Q: Which surface of the target does the binder cover? The target is a BPL/LPL catalytic domain-containing protein from an unclassified Candidatus Rokubacteria bacterium, and the binder is a nanobody of 124 residues.

Target: MGAGEGDGLEGTDVSDPGTAPGIDRLSIDLIRRRLASERLGRHIYLFGPAASSCALARQLADAGAEEGTVVLAEDVAGLHLAVLLRPDLPLRSAARFASIATLALADTLGSGGGPDAVECTMTARGTQYVILGIGAEWDPEHLAAARADRNGFTATFLDHLDRWFGRYEAEGVGALATGRRATGRPTIRELP

Starting nanobody: QVQLQESGGGLVQAGGSLKLSCTASGLPVILLTMGWFRQIARKKREFVASIRPSGGSTNYLDSVKGRFIISRDDAKNTLYLQMNSLKPEDTAVYYCAASIGFGPTGREESYKYWGQGTQVTVSS

The predicted pose of the binder on its target:
């Protein structure tokens, strides 16, 4: 994409109105084009920075939204992603779902070009659902230099999450023992 | 549990205008696919207009395109139908409908939540 645009925008040239390589706006269409999962991301909501993706996802879940519903909130230097899961397994295993998320994150981050910071949160409502929240931030210099791929991160993460969730559903906790996990401890919340 | 309450119906002369409102509770309207349907006496409900969640598209029954405008006010959690250039054949009970699903917006089966209806009567 580009007409007359060169390499990195911060150090060498000025963006042309159409196709500058530094443009990384979140786009549901671009995410879907890269997404292989048929379960996760069937319904994607995209909001601006004031939206709480996890709060909105919880409201959707309480109203009966299907598993795989995704709420994205775009931020200046990042995104927040909430995924609605409705596992068949007991939700008392919150640590296992947190492990699934960190395994998916580790696989996603291993390809480079990913965010500079990630946080994982998890909210459960009894046996009804789990809302998995991922906050990701890029160094502003990386966004300006067209080094960020937020659409690709989102699609790749959802695909890895679907893969790990499917393995857990089929094989239980044993499936999780072979994966490399992302660093950091997820924040876990249980709703009344 | 989404609840919908219509208002703004009434009697109007042909060529006139009327604005219907539908106030929602239980979910923000920005999360809802919402629509207006109308029922002429003893007939099936007919699709009029729809709007998908925030950033989403609108759709209209062909016979109302250019005359009716669907919109929403996120701060008031309210859906609107502005009806212009009204004709006697627009006389009906108008219903507000909502869903969190992404099914076809022109089919009443796609909508889980319904209001009680408001009468619009267009006289010659």
């Amino acid at each position: 994409m580009g007409a007359g645009e060169g390499d990195g925008l911060e150090g060498t040239d000025v963006s042309d109105p159409g196709t500058a390589p530094g443009i990384d706006r979140l786009s549901i269409d671009l995410i879907r084009r890269r997404l292989a999962s048929e379960r996760l991301g069937r319904h994607i909501y995209l909001f601006g920075p004031a939206a709480s993706s996890c709060a909105l996802a919880r409201q959707l879940a309480d109203a009966g939204a299907e598993e795989g519903t995704v709420v994205l909130a775009e931020d200046v230097a990042g995104l927040h992603l909430a995924v609605l899961l409705r596992p068949d397994l007991p939700l008392r295993s919150a640590a296992r779902f947190a492990s699934i998320a960190t395994l998916a994150l580790a696989d996603t981050l291993g390809s480079g070009g990913g965010p500079d910071a990630v946080e994982c949160t998890m909210t459960a409502r009894g046996t009804q659902y789990v809302i998995l929240g991922i906050g990701a931030e890029w160094d502003p210099e990386h966004l300006a230099a067209a080094r960020a791929d937020r659409n690709g991160f989102t699609a790749t993460f959802l695909d890895h999450l679907d893969r790990w969730f499917g393995r857990y559903e089929a094989e239980g906790v044993g499936a999780l023992a072979t994966g490399r996990r992302a660093t950091g401890r997820p924040t876990i919340r249980e709703l009344p | 549990q989404v609840q919908l309450q219509e208002s703004g119906g009434g009697l109007v002369q042909a060529g006139g205008s009327l604005k219907l409102s539908c106030t929602a509770s239980g979910l923000p309207v920005i999360l809802l696919t919402m629509g207006w349907f109308r029922q002429i006496a003893r007939k099936k409900r007919e699709f009029v207009a729809s709007i998908r969640p925030s950033g989403g598209s609108t759709n209209y029954l062909d016979s109302v395109k250019g005359r009716f405008i669907i919109s929403r006010d996120d701060a008031k959690n309210t859906l609107y139908l502005q009806m212009n250039s009204l004709k006697p054949e627009d006389t009906a009970v108008y219903y507000c409908a909502a869903s969190i699903g992404f099914g076809p917006t022109g089919r009443e089966e796609s909508y889980k939540y319904w209001g009680q209806g408001t009468q619009v009567t267009v006289s010659s």

A: The site takes in a strand, H43 to F47, a helix face made of L56, Q59, L60 and A63, and the loop residue A65. Numbering is sequential along each chain, with no antibody scheme applied. All structures and outcomes here come from prediction rather than measurement, and real binding may differ.

Q: The first candidate is L27P/F102L, in the binder's CDR1 and CDR3 loops. The starting design has no reliable pose, so neither old residue has known contacts. Does the pair improve binding?

A: No, predicted binding is worse. The pose remains uncertain, so contacts cannot explain the drop, and the starting design stays as the current lead.

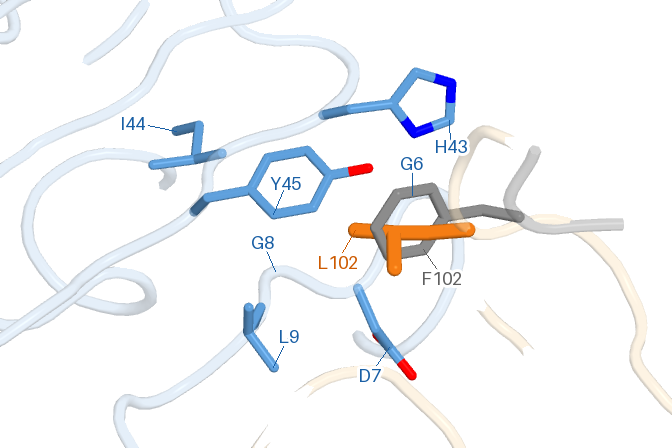
F102L near target H43, I44 and Y45, with the old binder laid onto the new pose, the old side chain gray, the new one orange and target residues blue. Here and below, any dashes link polar atoms that lie close in one sampled model; the text follows the consensus of the predictions, so the two can differ.

Q: R52 in CDR2 likewise has no assignable partner. Does R52N disrupt association with the target?

A: Yes, association is predicted to suffer. The replacement trades a long, positive side chain for a short, neutral one, but with no dependable pose the cause is unclear. It is not kept.

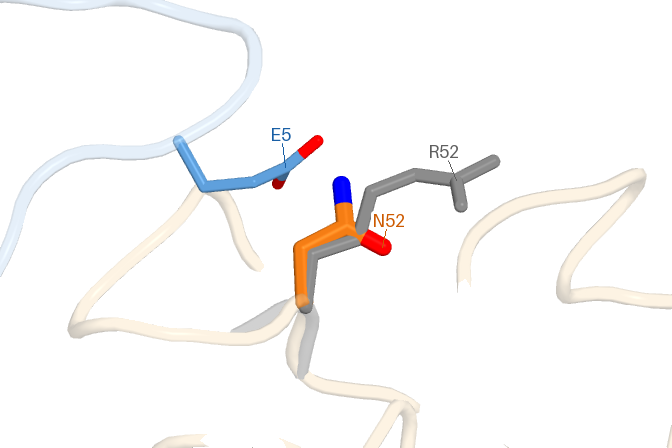
R52N near target E5, with the old binder laid onto the new pose.

Q: The contacts of its neighbor P53 are also unknown. Were the binder to carry P53I, how would it fare?

A: Likely worse than the current lead, and still without a settled pose. Proline restricts the backbone, so losing it may loosen CDR2, though no contacts support that guess.

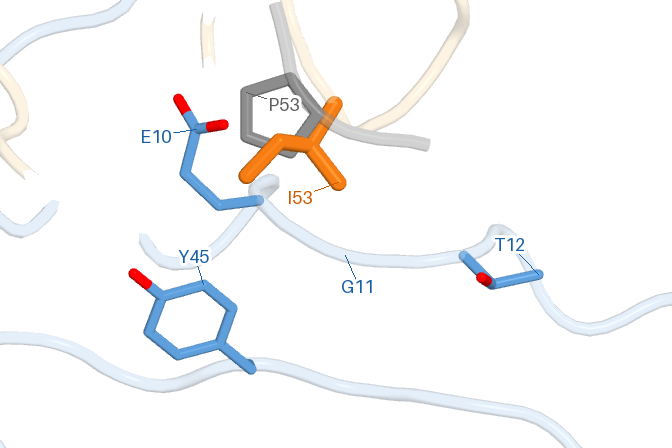
P53I near target E10, G11, T12 and Y45, with the old binder laid onto the new pose.

Q: Would G55D/T105V make the binder better? G55 is in CDR2 and T105 in CDR3, and neither can yet be placed against the target.

A: Probably, yes, and by a large margin. This becomes the current lead, and the binder now has a defined pose, although neither D55 nor V105 touches the target consistently. Aspartate is less flexible than glycine, and valine swaps threonine's hydroxyl for a methyl group, so the gain may come through loop shape. Neither can be credited separately.

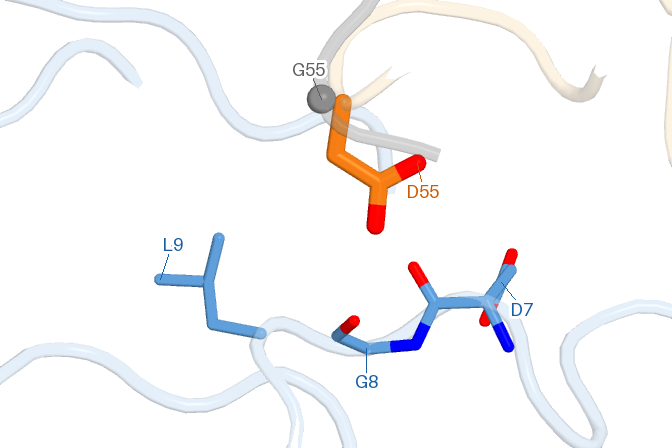
G55D near target D7, G8 and L9, with the old binder laid onto the new pose.

Q: Next is R52N/P104D, in CDR2 and CDR3. Neither old residue has a lasting contact with the target. Does this pair make it bind better?

A: Yes, predicted binding goes up, and both replacements are carried forward. N52 and D104 also lack steady partners, so contacts do not account for the gain. R52N alone hurt the starting design, and the difference could lie in P104D or in the changed background.

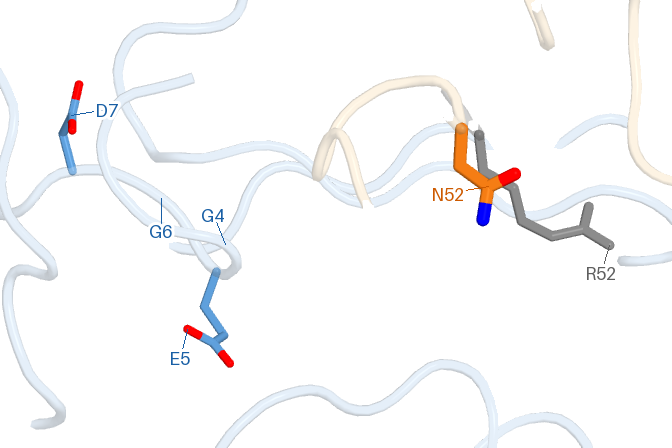
R52N near target G4, E5, G6 and D7.

Q: The binder's L31, in CDR1, rests against target F47, L56 and L60. Its F102 lies against target H43 and Y45, with a backbone hydrogen bond to H43. Does L31Y/F102V disrupt association?

A: Yes, severely, according to the prediction, and the pose is no longer reliable. Tyrosine may be too bulky for the hydrophobic patch between strand and helix, while valine may be too small to cover the target's rings. Either could be responsible, and the current lead stands.

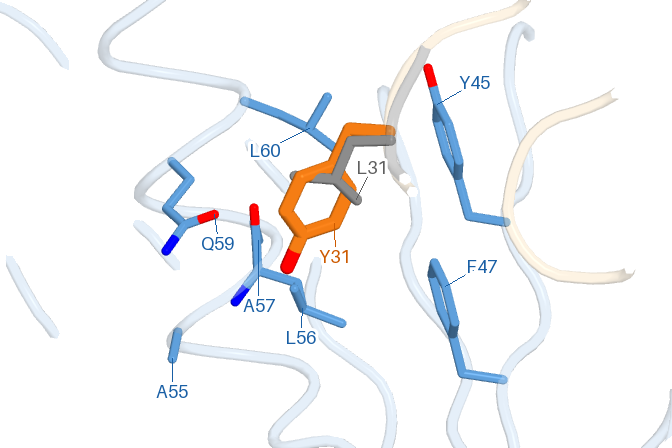
L31Y among target F47, L56, Q59 and L60, with the variant laid onto the earlier design's pose.

Q: How would the binder fare with L31F/D55V? L31 has those same hydrophobic partners, and D55 has no regular contact.

A: Likely far worse than the current lead, with no trustworthy pose. Phenylalanine is hydrophobic like leucine, so its shape may be the trouble. But D55V also removes a residue that arrived with the earlier large gain, so the blame cannot be assigned.

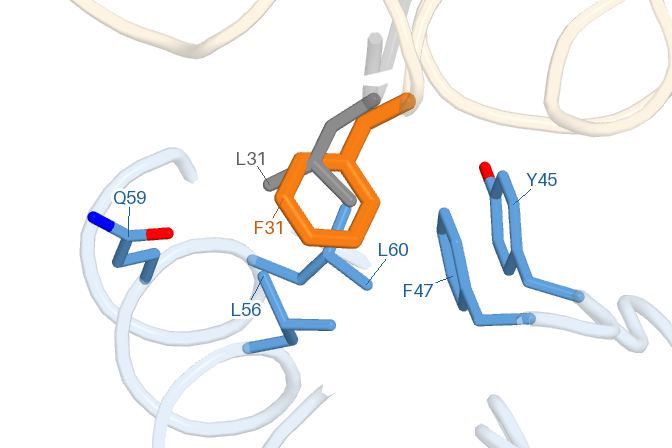
L31F among target Y45, F47, L56, Q59 and L60.

Q: Would I30V/F102Y be an improvement? I30 in CDR1 leans on target F47, and F102 has its ring contacts with H43 and Y45 and its backbone bond to H43.

A: Probably not; it looks worse and is set aside. V30 still touches F47, while Y102 keeps the old contacts and adds a hydrogen bond to the backbone of target I44. The shorter valine may cover F47 less well, or the new hydroxyl may pay a price for leaving water. An added hydrogen bond does not guarantee a better design.

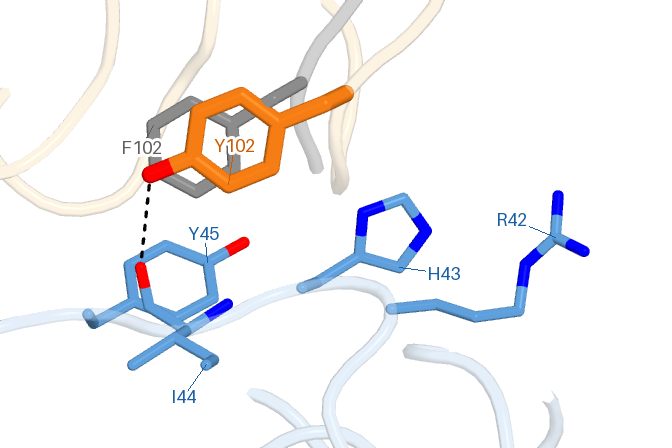
F102Y beside target R42, H43, I44 and Y45.

Q: G101 in CDR3 makes a backbone hydrogen bond to target Y45. Does G101A strengthen binding?

A: No, predicted binding is far worse. A101 has no steady hold on the target, so that bond is gone. Elsewhere, the binder's I100 gains contact with target L60, while its S54 loses contact with F47. Glycine probably allows a close approach or a backbone shape that even a methyl group upsets.

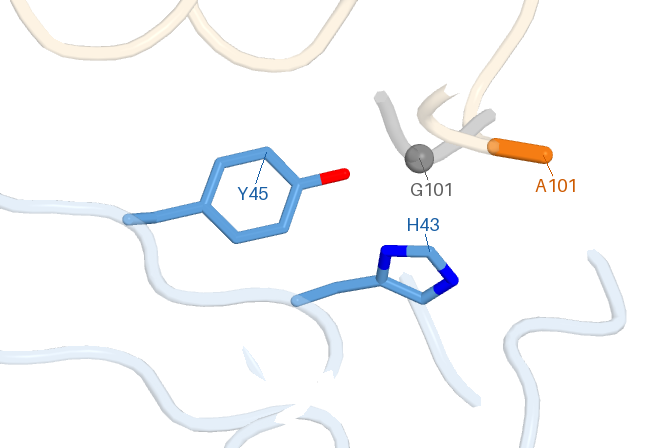
G101A near target H43 and Y45.

Q: The binder's P53 sits against target Y45, the residue to which G101 bonds. Does P53V/G101Y disrupt association?

A: Yes, the predicted loss is large, and no dependable pose remains. If alanine is already too much at position 101, tyrosine is unlikely to fit. Valine may also match Y45 less well than the proline ring does, but this candidate cannot show that.

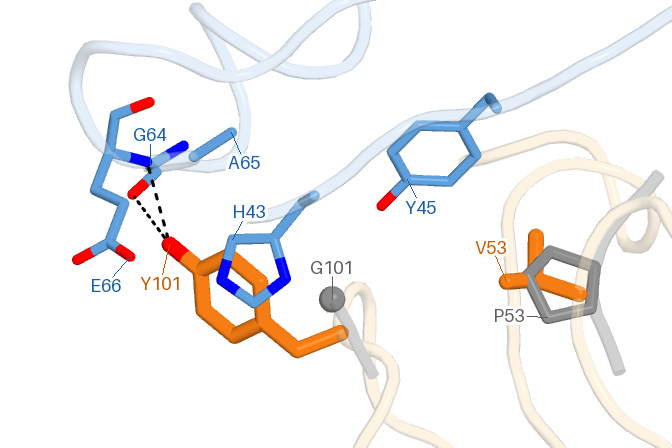
G101Y and P53V, with target H43, Y45, G64, A65 and E66.

Q: P28 in CDR1 presses against Q59 on the target helix. How would a binder with P28S compare?

A: Likely better than the current lead, so it takes over. S28 only grazes Q59, which means the gain is not explained by more contact at this position. Serine may free the backbone and let neighboring residues settle against the helix.

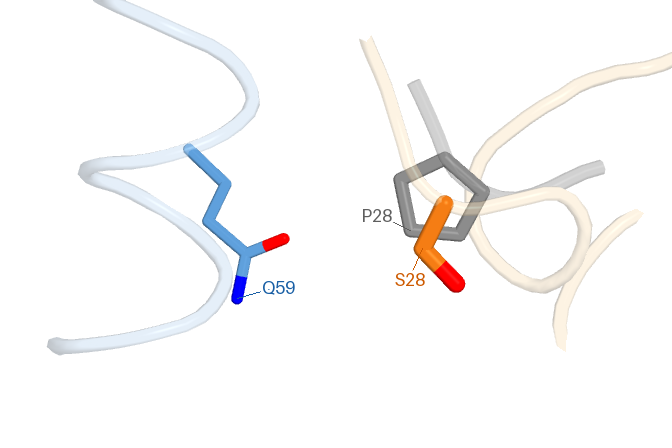
P28S beside target Q59.

Q: In this lead, L31 touches target Q59 as well as F47, L56 and L60. F102 lies along H43, I44 and Y45, keeping its backbone bond to H43. Would L31F/F102A make the binder better?

A: Probably not; it looks far worse, and the pose becomes uncertain. Alanine removes the ring that covered the strand, and phenylalanine may crowd the leucine's site. Their separate effects remain unknown.

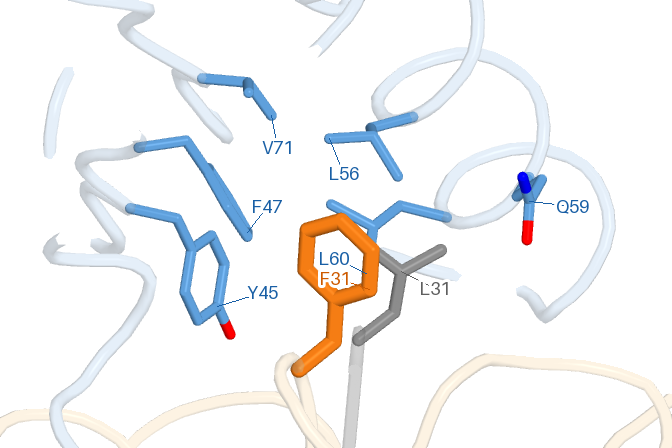
L31F among target Y45, F47, L56, Q59, L60 and V71.

Q: Take L31Y alone, replacing the leucine that meets target F47, L56, Q59 and L60. Does it bind better?

A: No, predicted binding falls sharply and the binder cannot be placed reliably. This shows that tyrosine at position 31 is enough to cause such a loss. A site suited to a branched aliphatic side chain but not a larger, flat ring would also fit the results with phenylalanine.

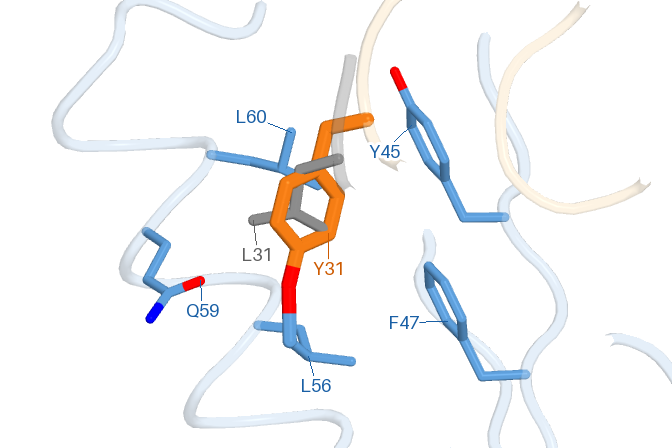
L31Y among target Y45, F47, L56, Q59 and L60.

Q: G26 in CDR1 only brushes target A63. Does G26L disrupt association?

A: Yes, association is predicted to weaken, and the replacement is dropped. L26 does make fuller contact with A63, so the contacts alone do not explain the result. The loop may need glycine's backbone freedom more than it needs extra hydrophobic contact.

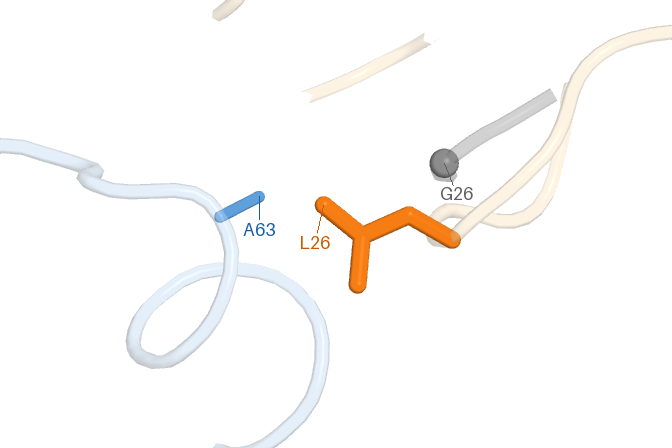
G26L beside target A63.

Q: How would the binder fare with L31D/G101P? L31 nestles among target F47, L56, Q59 and L60, and G101 has its backbone bond to Y45.

A: Likely far worse than the current lead, with no credible pose. Aspartate would put a charge into a mostly hydrophobic site, and proline would stiffen the backbone and remove its amide hydrogen. Both are plausible causes, and neither is isolated here.

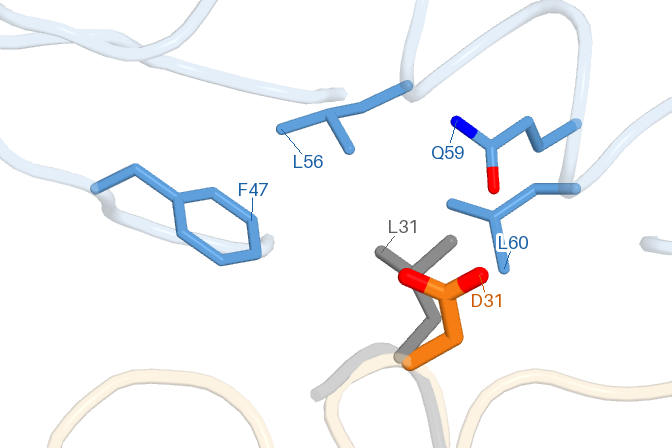
L31D among target F47, L56, Q59 and L60, with the variant laid onto the earlier design's pose.

Q: Which design comes out best overall?

A: The one carrying P28S/R52N/G55D/P104D/T105V. It is predicted to be far better than the start, with a confidently modelled interface.

Final nanobody: QVQLQESGGGLVQAGGSLKLSCTASGLSVILLTMGWFRQIARKKREFVASINPSDGSTNYLDSVKGRFIISRDDAKNTLYLQMNSLKPEDTAVYYCAASIGFGDVGREESYKYWGQGTQVTVSS

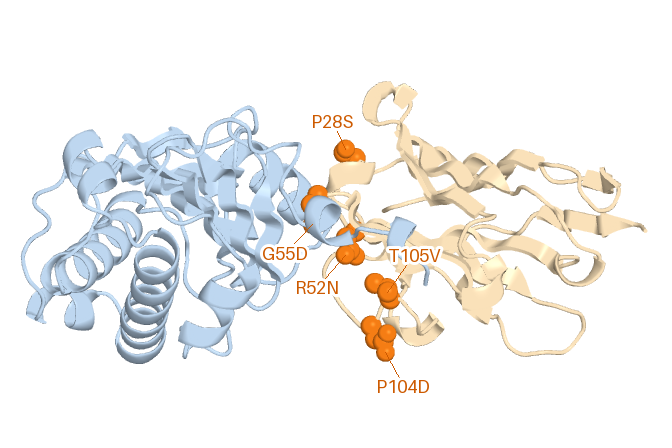
The whole final complex, with the target pale blue, the binder pale orange and the side chains that differ from the start as orange spheres.

Q: What does this target want from a binder?

A: The predictions favor hydrophobic cover for the helix and close backbone contact with the strand. On the helix side, the binder's L27 meets target Q59, L60 and A63, and its I100 meets A63 and A65. L31 bridges strand and helix through F47, L56, Q59 and L60, with I30 also on F47.

Along the strand, the binder's P53 rests on Y45, and its S54 touches F47 and hydrogen-bonds to the backbone of L46. G101 bonds through its backbone to Y45. F102 does the same to H43 while covering H43, I44 and Y45.

The clearest preferences are for leucine at 31 and glycine at 101. Phenylalanine at 102 also looks worth keeping, though it is only ever changed alongside another residue. The predictions argue against rings or charge at 31, with tyrosine the firmest case, against any side chain at 101, and against bulk at 26. The favored replacements all have little or no direct contact with the target, which suggests keeping the contact residues and varying the loop positions around them.